How does an antibody grip a surface that mixes aromatic rings, prolines and exposed polar groups? The target, a NUDIX domain-containing protein from Methanonatronarchaeia, presents Y19, R23 and W25 on strands, beside loops carrying P21, E22, P84 and the stretch from P92 to P98. A binder must cover the rings while finding partners for the polar groups it buries. All structures and binding outcomes here come from computer prediction, not measurement.

Target sequence: MAKYTIIVCYRDNEFLLVYNPERGWEFPGGKIKENETPQKAAQREFKEETAYRPRSLKIIEKDREKSIFKAELGERTKQKSEYPIAFFRKLPENLSFPQKEYKKIIEKTKQRSKQNP

Starting antibody Fv: VH: DVQLQESGPSLVKPSQTLSLTCSVTGDSISNGRWSWIRKFPGNRLEYMGFVQFNDETGYNPSLKSRISITRDTSKNQYYLDLNSVTTEDTATYYCANKSLEYWGQGTLVTVSA VL: DIVLTQSPATLSVTPGNSVSLSCRASQSVLNLLHWYQQKSHESPRLLIKYATTLNSGIPSRFSGSGSGTDFTLSINSVETEDFGMYFCQQLYGNIGTFGGGTKLEIK

The predicted pose of the binder on its target:
């Protein structure tokens, strides 16, 4: 069972990152709790960190360590977001993790599905 | 509460390596980023760099050839090594967490013959 | 490299008056800008997070505004304990650079 979840959320052609005050820019996500499905963890973490609901949440990859979801930006909640957020067409500087990890994740969400047109 | 404390020499000769230790209590350095900052006599602050989880580092380009920041998670300490110092490296050196909410007291290092 | 330009370099004020300090970035840093106070012989003290958020324990006479490239720290009714150096710092770039500082001194 995966230990943590990652959500790649798009708004149009831009992906959402959160700013972790102790690291840098990263995808929304976090540890999966005991007795919690990866999907529930993804919805909970995304809402807590961004103050938005994910829409069309779809699993892209799952292994022993992580579950990666793709989503579209849903409705704004009334809660205050835990982290600053921004939308990017290109990866910013000051990433929490090596840049190639982000590029690999983004590429996995961009297989040739037709949601673009 | 998080506390950071700098330790090391207060006087270093030109061309030598300045080596400082930051001891952290109240939090684990295994997570996040841990920074070194210095203040020059003219009250100018310079962000020197960081070490983070997985031992990745980021260094100010002005120092890149001379700086090394490392950590020892078993001691909950991280370190600054600044090679080939000159009198222009005389400053008060601070360690701080990434958000820079928690700072050490600072240690004045004088570089003098 | 992201350059932060603080102005004025020195600001003389009579206690009780209000002041504003400026920080301008060479490119947008979104709201990723912090303000610090540093008194003589002390470590920097975080005042304002993310351009506008008052840090815990900081008096409400301090406030921050701005986003993108232009930022302001305001001190309403300056008190004698407020004299010292003030720095802005951007957290957008990989290396979190500081501004050159504004010295707040008694008139």
């Amino acid at each position: 069972m995966a230990k943590y979840t990652i959500i790649v959320c798009y708004r149009d052609n831009e992906f959402l990152l959160v700013y972790n005050p102790e690291r840098g820019w990263e995808f929304p996500g976090g540890k999966i709790k005991e007795n919690e499905t990866p999907q529930k963890a993804a919805q909970r973490e995304f809402k807590e960190e961004t103050a938005y609901r994910p829409r069309s949440l779809k699993i892209i990859e799952k292994d022993r360590e992580k579950s990666i979801f793709k989503a579209e930006l849903g409705e704004r909640t009334k809660q205050k977001s835990e982290y600053p957020i921004a939308f990017f067409r290109k990866l910013p500087e000051n990433l929490s993790f090596p840049q190639k990890e982000y590029k690999k994740i983004i590429e996995k969400t961009k297989q040739r599905s037709k949601q673009n047109p | 509460d998080v506390q950071l404390q700098e330790s090391g020499p207060s006087l270093v000769k030109p061309s030598q390596t300045l080596s400082l230790t930051c001891s952290v209590t109240g939090d684990s350095i295994s997570n996040g980023r841990w920074s070194w900052i210095r203040k020059f006599p003219g009250n100018r602050l310079e962000y020197m760099g960081f070490v983070q989880f997985n031992d990745e580092t980021g260094y100010n380009p002005s120092l890149k050839s001379r700086i090394s920041i490392t950590r020892d998670t078993s001691k909950n300490q991280y370190y600054l090594d600044l090679n080939s110092v000159t009198t222009e490296d005389t400053a008060t050196y601070y360690c701080a967490n990434k958000s820079l909410e928690y700072w050490g007291q600072g240690t004045l290092v004088t570089v003098s013959a | 490299d992201i350059v932060l330009t603080q102005s004025p370099a020195t600001l003389s004020v009579t206690p009780g008056n209000s002041v504003s300090l400026s920080c301008r970035a060479s490119q947008s840093v979104l709201n990723l800008l912090h303000w610090y106070q540093q008194k003589s012989h002390e470590s920097p003290r975080l005042l304002i997070k993310y351009a506008t958020t008052l840090n815990s324990g900081i008096p409400s006479r301090f406030s921050g505004s701005g986003s993108g490239t232009d930022f302001t720290l305001s001190i309403n009714s300056v008190e004698t304990e407020d004299f010292g150096m003030y720095f802005c710092q951007q957290l957008y770039g990989n290396i979190g650079t500081f501004g050159g500082g504004t010295k707040l001194e008694i008139k």

Binder residues are marked HC (heavy chain) or LC (light chain) and numbered sequentially along each chain; unmarked residues are the target's. Each design is compared with the parent sequence, the best so far.

## LC position 32

What does LC L32->M do in CDR-L1?

Prediction: The swap is predicted to be neutral. Leucine rests against Y19, W25 and P84, while methionine keeps only the two aromatics, which may be enough. Elsewhere, a hydrogen bond to R23 appears, and contacts with P21, S96 and P98 drop away. Leucine stays.

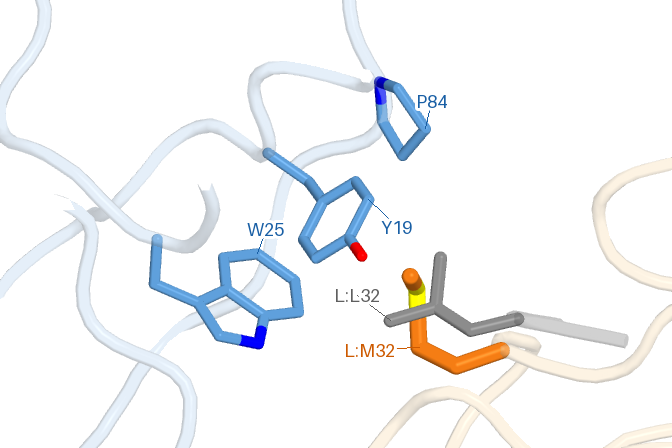
LC L32->M near Y19, W25 and P84, with the old side chain gray, the new one orange and target residues blue. Dashes in these pictures mark polar contacts in a single prediction; the description keeps to bonds found in a majority of the models.

## HC position 99

How does HC S99->T fare in CDR-H3?

Prediction: It is predicted to be tolerated, with no gain. Threonine still lies against P21 but lacks serine's hydrogen bond to E22, so that bond seems dispensable in this parent sequence. Serine is retained.

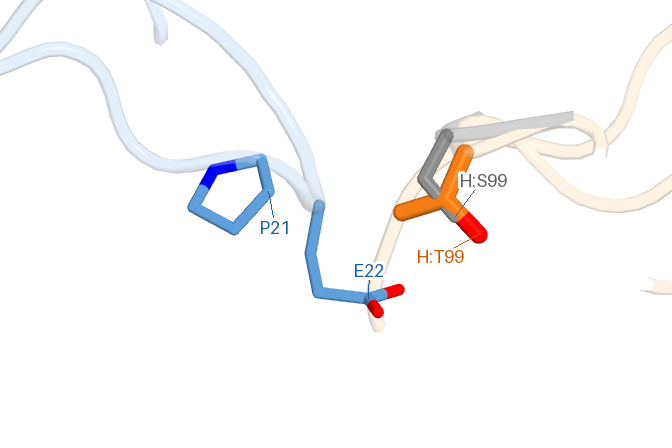
HC S99->T beside P21 and E22.

## LC position 30

What follows from LC L30->M in CDR-L1?

Prediction: This design is predicted to bind worse. Leucine sits against W25, but the methionine design cannot be placed with confidence. A branched side chain may suit the indole better, though that is tentative. The swap is dropped.

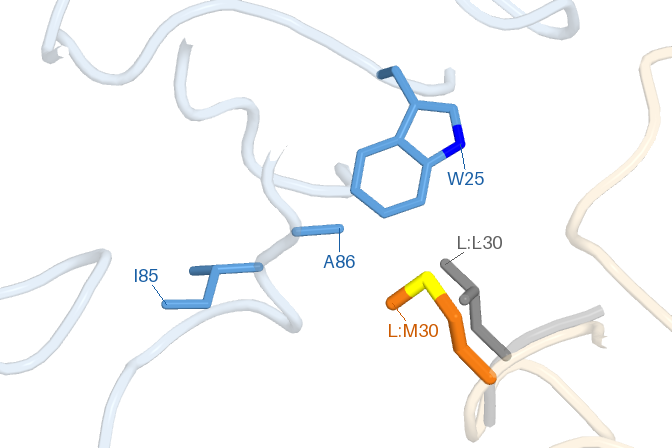
LC L30->M with W25, I85 and A86.

## LC position 94

What is the effect of LC N94->L in CDR-L3?

Prediction: The swap is predicted to be advantageous. Asparagine touches the target's N94 without hydrogen bonding, whereas leucine reaches both N94 and E93. It plausibly covers their nonpolar portions without burying an unpaired amide. This becomes the parent sequence.

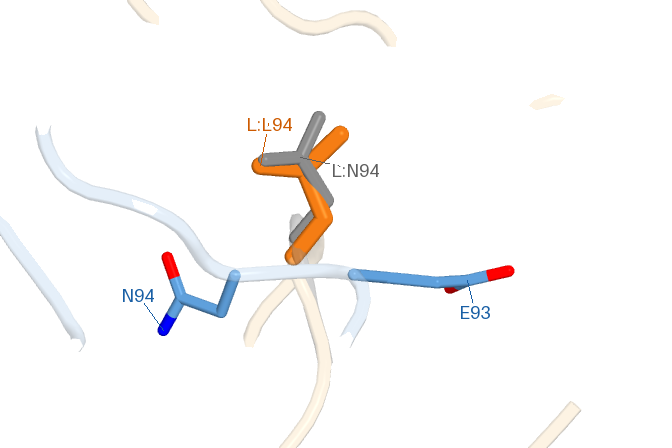
LC N94->L next to the target's E93 and N94.

## HC position 56 and LC position 53

What happens with HC E56->S in CDR-H2 plus LC T53->Q in CDR-L2?

Prediction: Together they are predicted to be neutral. The shorter serine gives up glutamate's contact with P98, and neither residue at LC 53 engages the target steadily. Both positions appear peripheral, and neither swap is kept.

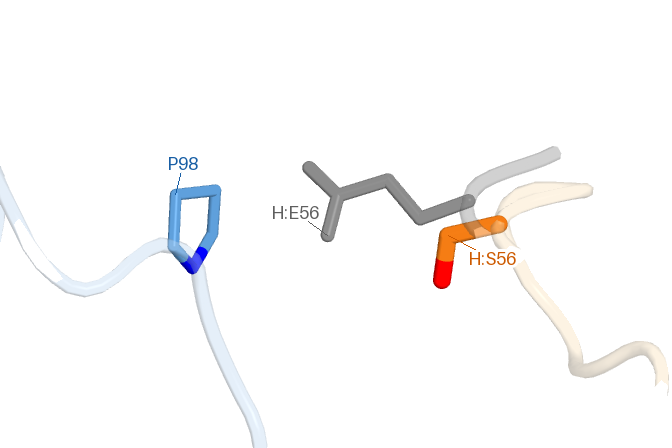
HC E56->S near P98.

## HC position 98 and LC position 91

How do HC K98->G in CDR-H3 and LC L91->S in CDR-L3 fare together?

Prediction: The pair is favored by the calculation. Lysine lies against E22 and hydrogen bonds to Y19 and the R23 backbone; glycine only grazes P21 and E22. At LC 91, serine trades leucine's packing on Y19 for a side-chain hydrogen bond, keeping the backbone bond to N94. HC S99 also gains a backbone-to-backbone bond with P21.

Serine may take over as Y19's polar partner while glycine lets CDR-H3 settle closer, but neither swap can be credited alone. Both enter the parent sequence.

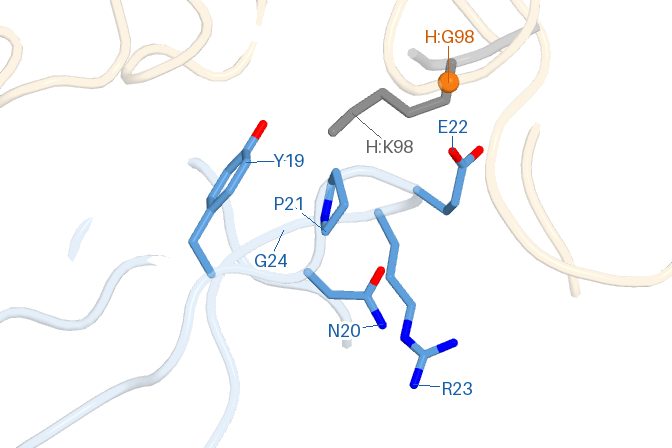
HC K98->G beside the target segment from Y19 to G24.

## HC position 54 and LC position 92

What comes of combining HC N54->L in CDR-H2 with LC Y92->F in CDR-L3?

Prediction: The combination is predicted to be deleterious. Leucine reaches P98, where asparagine has no steady contact. Phenylalanine brushes W25, F88 and N94 as tyrosine does, but misses P92. HC E56 also meets P98, and hydrogen bonds to L95 and E22 appear, so the contacts do not readily explain the decline. Both swaps are discarded.

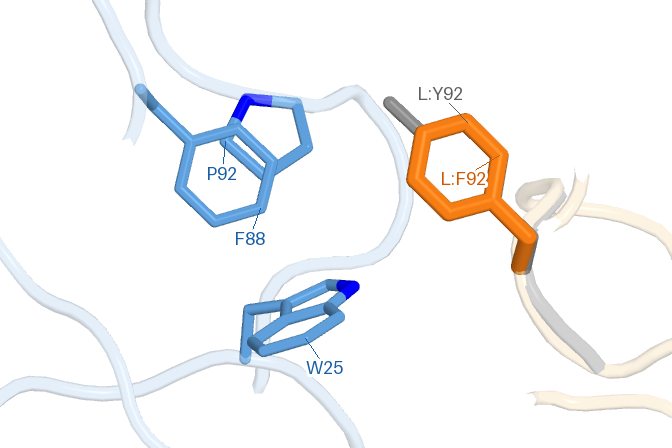
LC Y92->F with W25, F88 and P92.

## LC position 93

What does LC G93->A do in CDR-L3?

Prediction: It is disfavored by the calculation. The backbone hydrogen bond to N94 survives, so no lost contact accounts for this. The loop may need glycine's flexibility or lack room for a methyl group. Glycine stays.

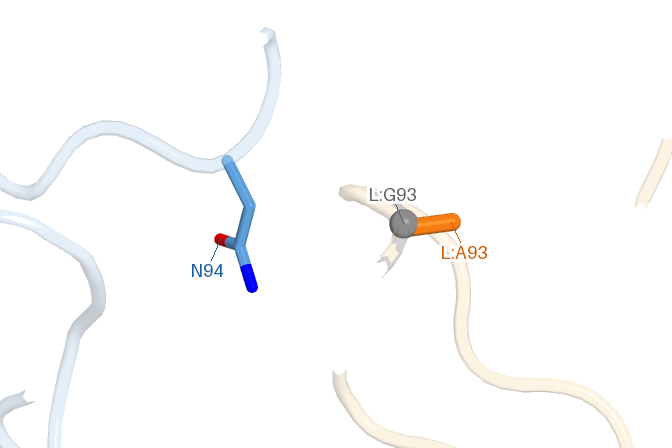
LC G93->A beside the target's N94.

## HC position 54

How does HC N54->L behave on its own?

Prediction: The design is predicted to bind worse. Leucine again meets P98, as does HC E56, and asparagine has no steady contact to lose. Perhaps the polar residue better suits the loop's shape or exposure to water. This swap could account for the earlier pair's decline, leaving the effect of LC Y92->F unknown. It is not adopted.

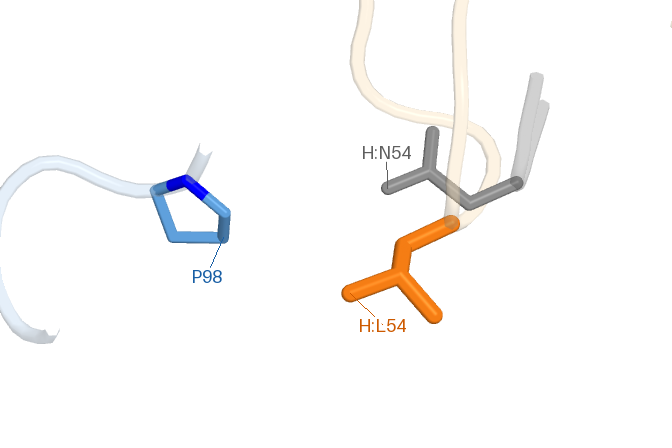
HC N54->L near P98.

## LC position 55

What is the result of LC N55->E in CDR-L2?

Prediction: The swap is predicted to be tolerated, without benefit. Neither side chain holds a contact with the target, so the added charge probably faces solvent. The parent sequence stands.

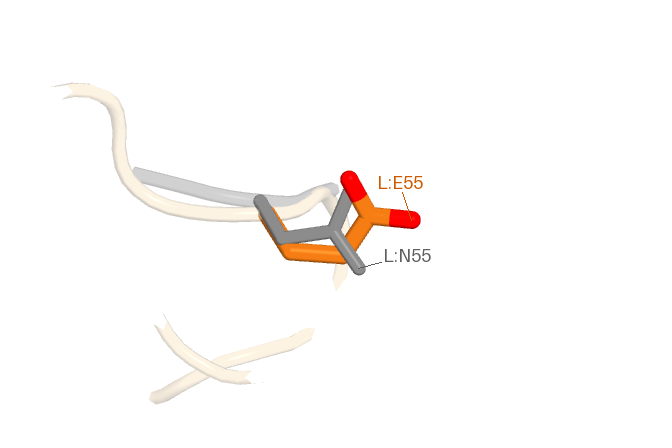
LC N55->E, with no target residue close enough to draw.

## LC position 93 again

How does LC G93->H fare?

Prediction: It is predicted to be severely damaging. Histidine leans on E93, and HC E56 picks up P98, but the backbone hydrogen bond to N94 disappears. Taken with alanine, this suggests a tight spot where a methyl is costly and a ring displaces the loop. Glycine is retained.

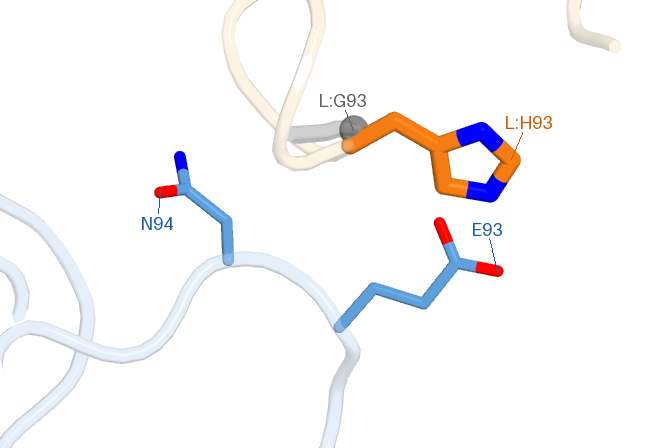
LC G93->H with the target's E93 and N94.

## HC position 101

What does the charge reversal HC E101->K do in CDR-H3?

Prediction: It is predicted to be beneficial. Neither residue touches the target steadily, but the HC S99 backbone gains a hydrogen bond to E22. The effect is presumably indirect, through loop shape or a friendlier charge near the acidic E22. Lysine joins the parent sequence.

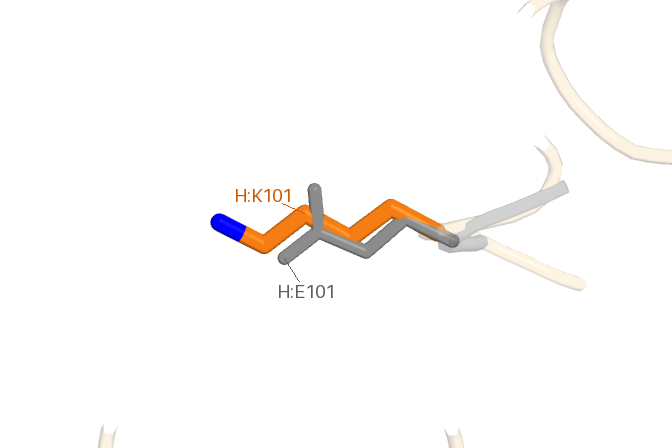
HC E101->K, with no target residue close enough to draw.

## HC position 99 again

What follows from HC S99->V?

Prediction: This design is predicted to bind worse. Serine now hydrogen bonds to P21 and E22 through its backbone, and to E22 through its hydroxyl. Valine merely rests against both, and the HC G98 backbone bond to E22 also goes, despite new light-chain packing on W25 and N94. Similarly branched threonine is tolerated in an earlier parent sequence, so polarity or the changed loop may make the difference. Serine stays.

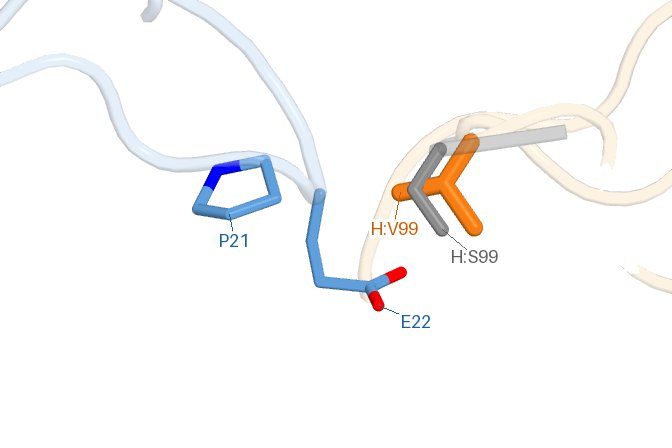
HC S99->V beside P21 and E22.

## HC position 32

What is the effect of HC G32->R in CDR-H1?

Prediction: The swap is disfavored by the calculation. Like glycine, arginine only skims E22, forming no salt bridge. HC E56 gains P98, but HC F53 leaves R23, and HC G98 and HC S99 lose backbone bonds to E22. The added bulk probably disturbs neighboring loops, and the swap is dropped.

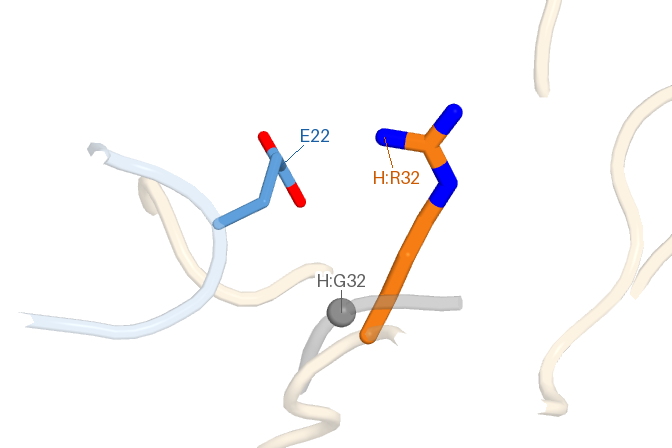
HC G32->R near E22.

## LC position 50

How does LC Y50->K fare in CDR-L2?

Prediction: The design is predicted to bind far worse. Tyrosine lies against Y19 and P84, whereas lysine scarcely reaches P84. A flexible, charged chain seems a poor substitute for a flat ring here. Tyrosine is kept.

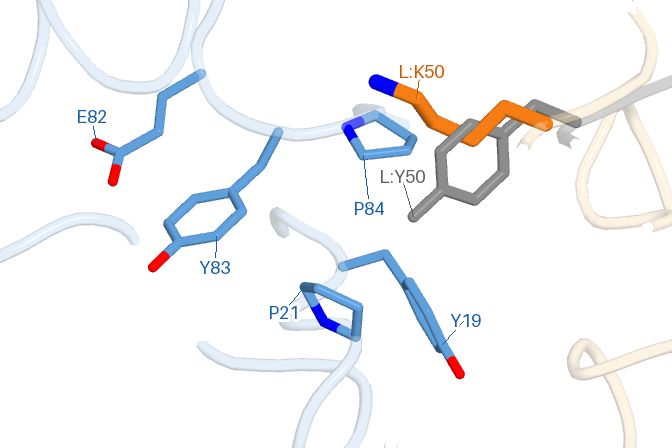
LC Y50->K with Y19, P21, E82, Y83 and P84.

## What the target wants

The best design carries LC N94->L, HC K98->G, LC L91->S and HC E101->K. It is predicted to bind far better than the start, with a confidently modelled interface.

Final sequence: VH: DVQLQESGPSLVKPSQTLSLTCSVTGDSISNGRWSWIRKFPGNRLEYMGFVQFNDETGYNPSLKSRISITRDTSKNQYYLDLNSVTTEDTATYYCANGSLKYWGQGTLVTVSA VL: DIVLTQSPATLSVTPGNSVSLSCRASQSVLNLLHWYQQKSHESPRLLIKYATTLNSGIPSRFSGSGSGTDFTLSINSVETEDFGMYFCQQSYGLIGTFGGGTKLEIK

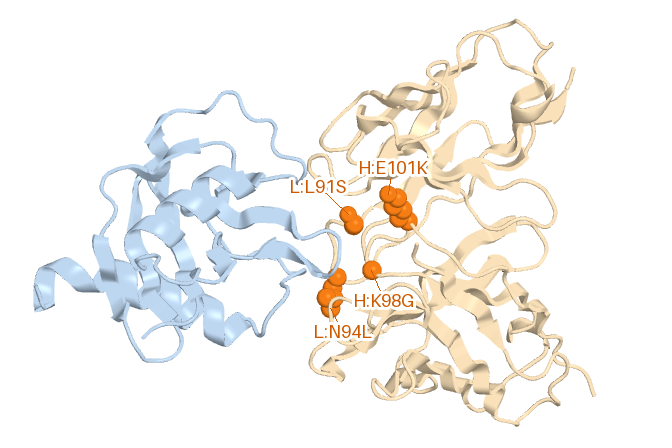
The final complex, with the target pale blue, the binder pale orange and side chains that differ from the start as orange spheres.

The predictions favor nonpolar cover for Y19, W25 and P84: an aromatic ring at LC 50, leucine at LC 30, and leucine or methionine at LC 32. Leucine also suits LC 94, against E93.

Around Y19, P21 and E22, they favor small residues and hydrogen bonds, with HC G98 and LC S91 as a pair, serine at HC 99 and lysine nearby at HC 101. LC G93 holds N94 through its backbone. HC R33 bonds to E22, R23, N94 and L95, HC Q52 bonds to S96, and HC F53 covers R23 and F97, though these three binder positions are untested.

The calculations discourage enlarging the glycines at LC 93 and HC 32, replacing LC Y50 with lysine, and placing valine at HC 99 or leucine at HC 54. Extra contact with P98 brings no evident predicted reward.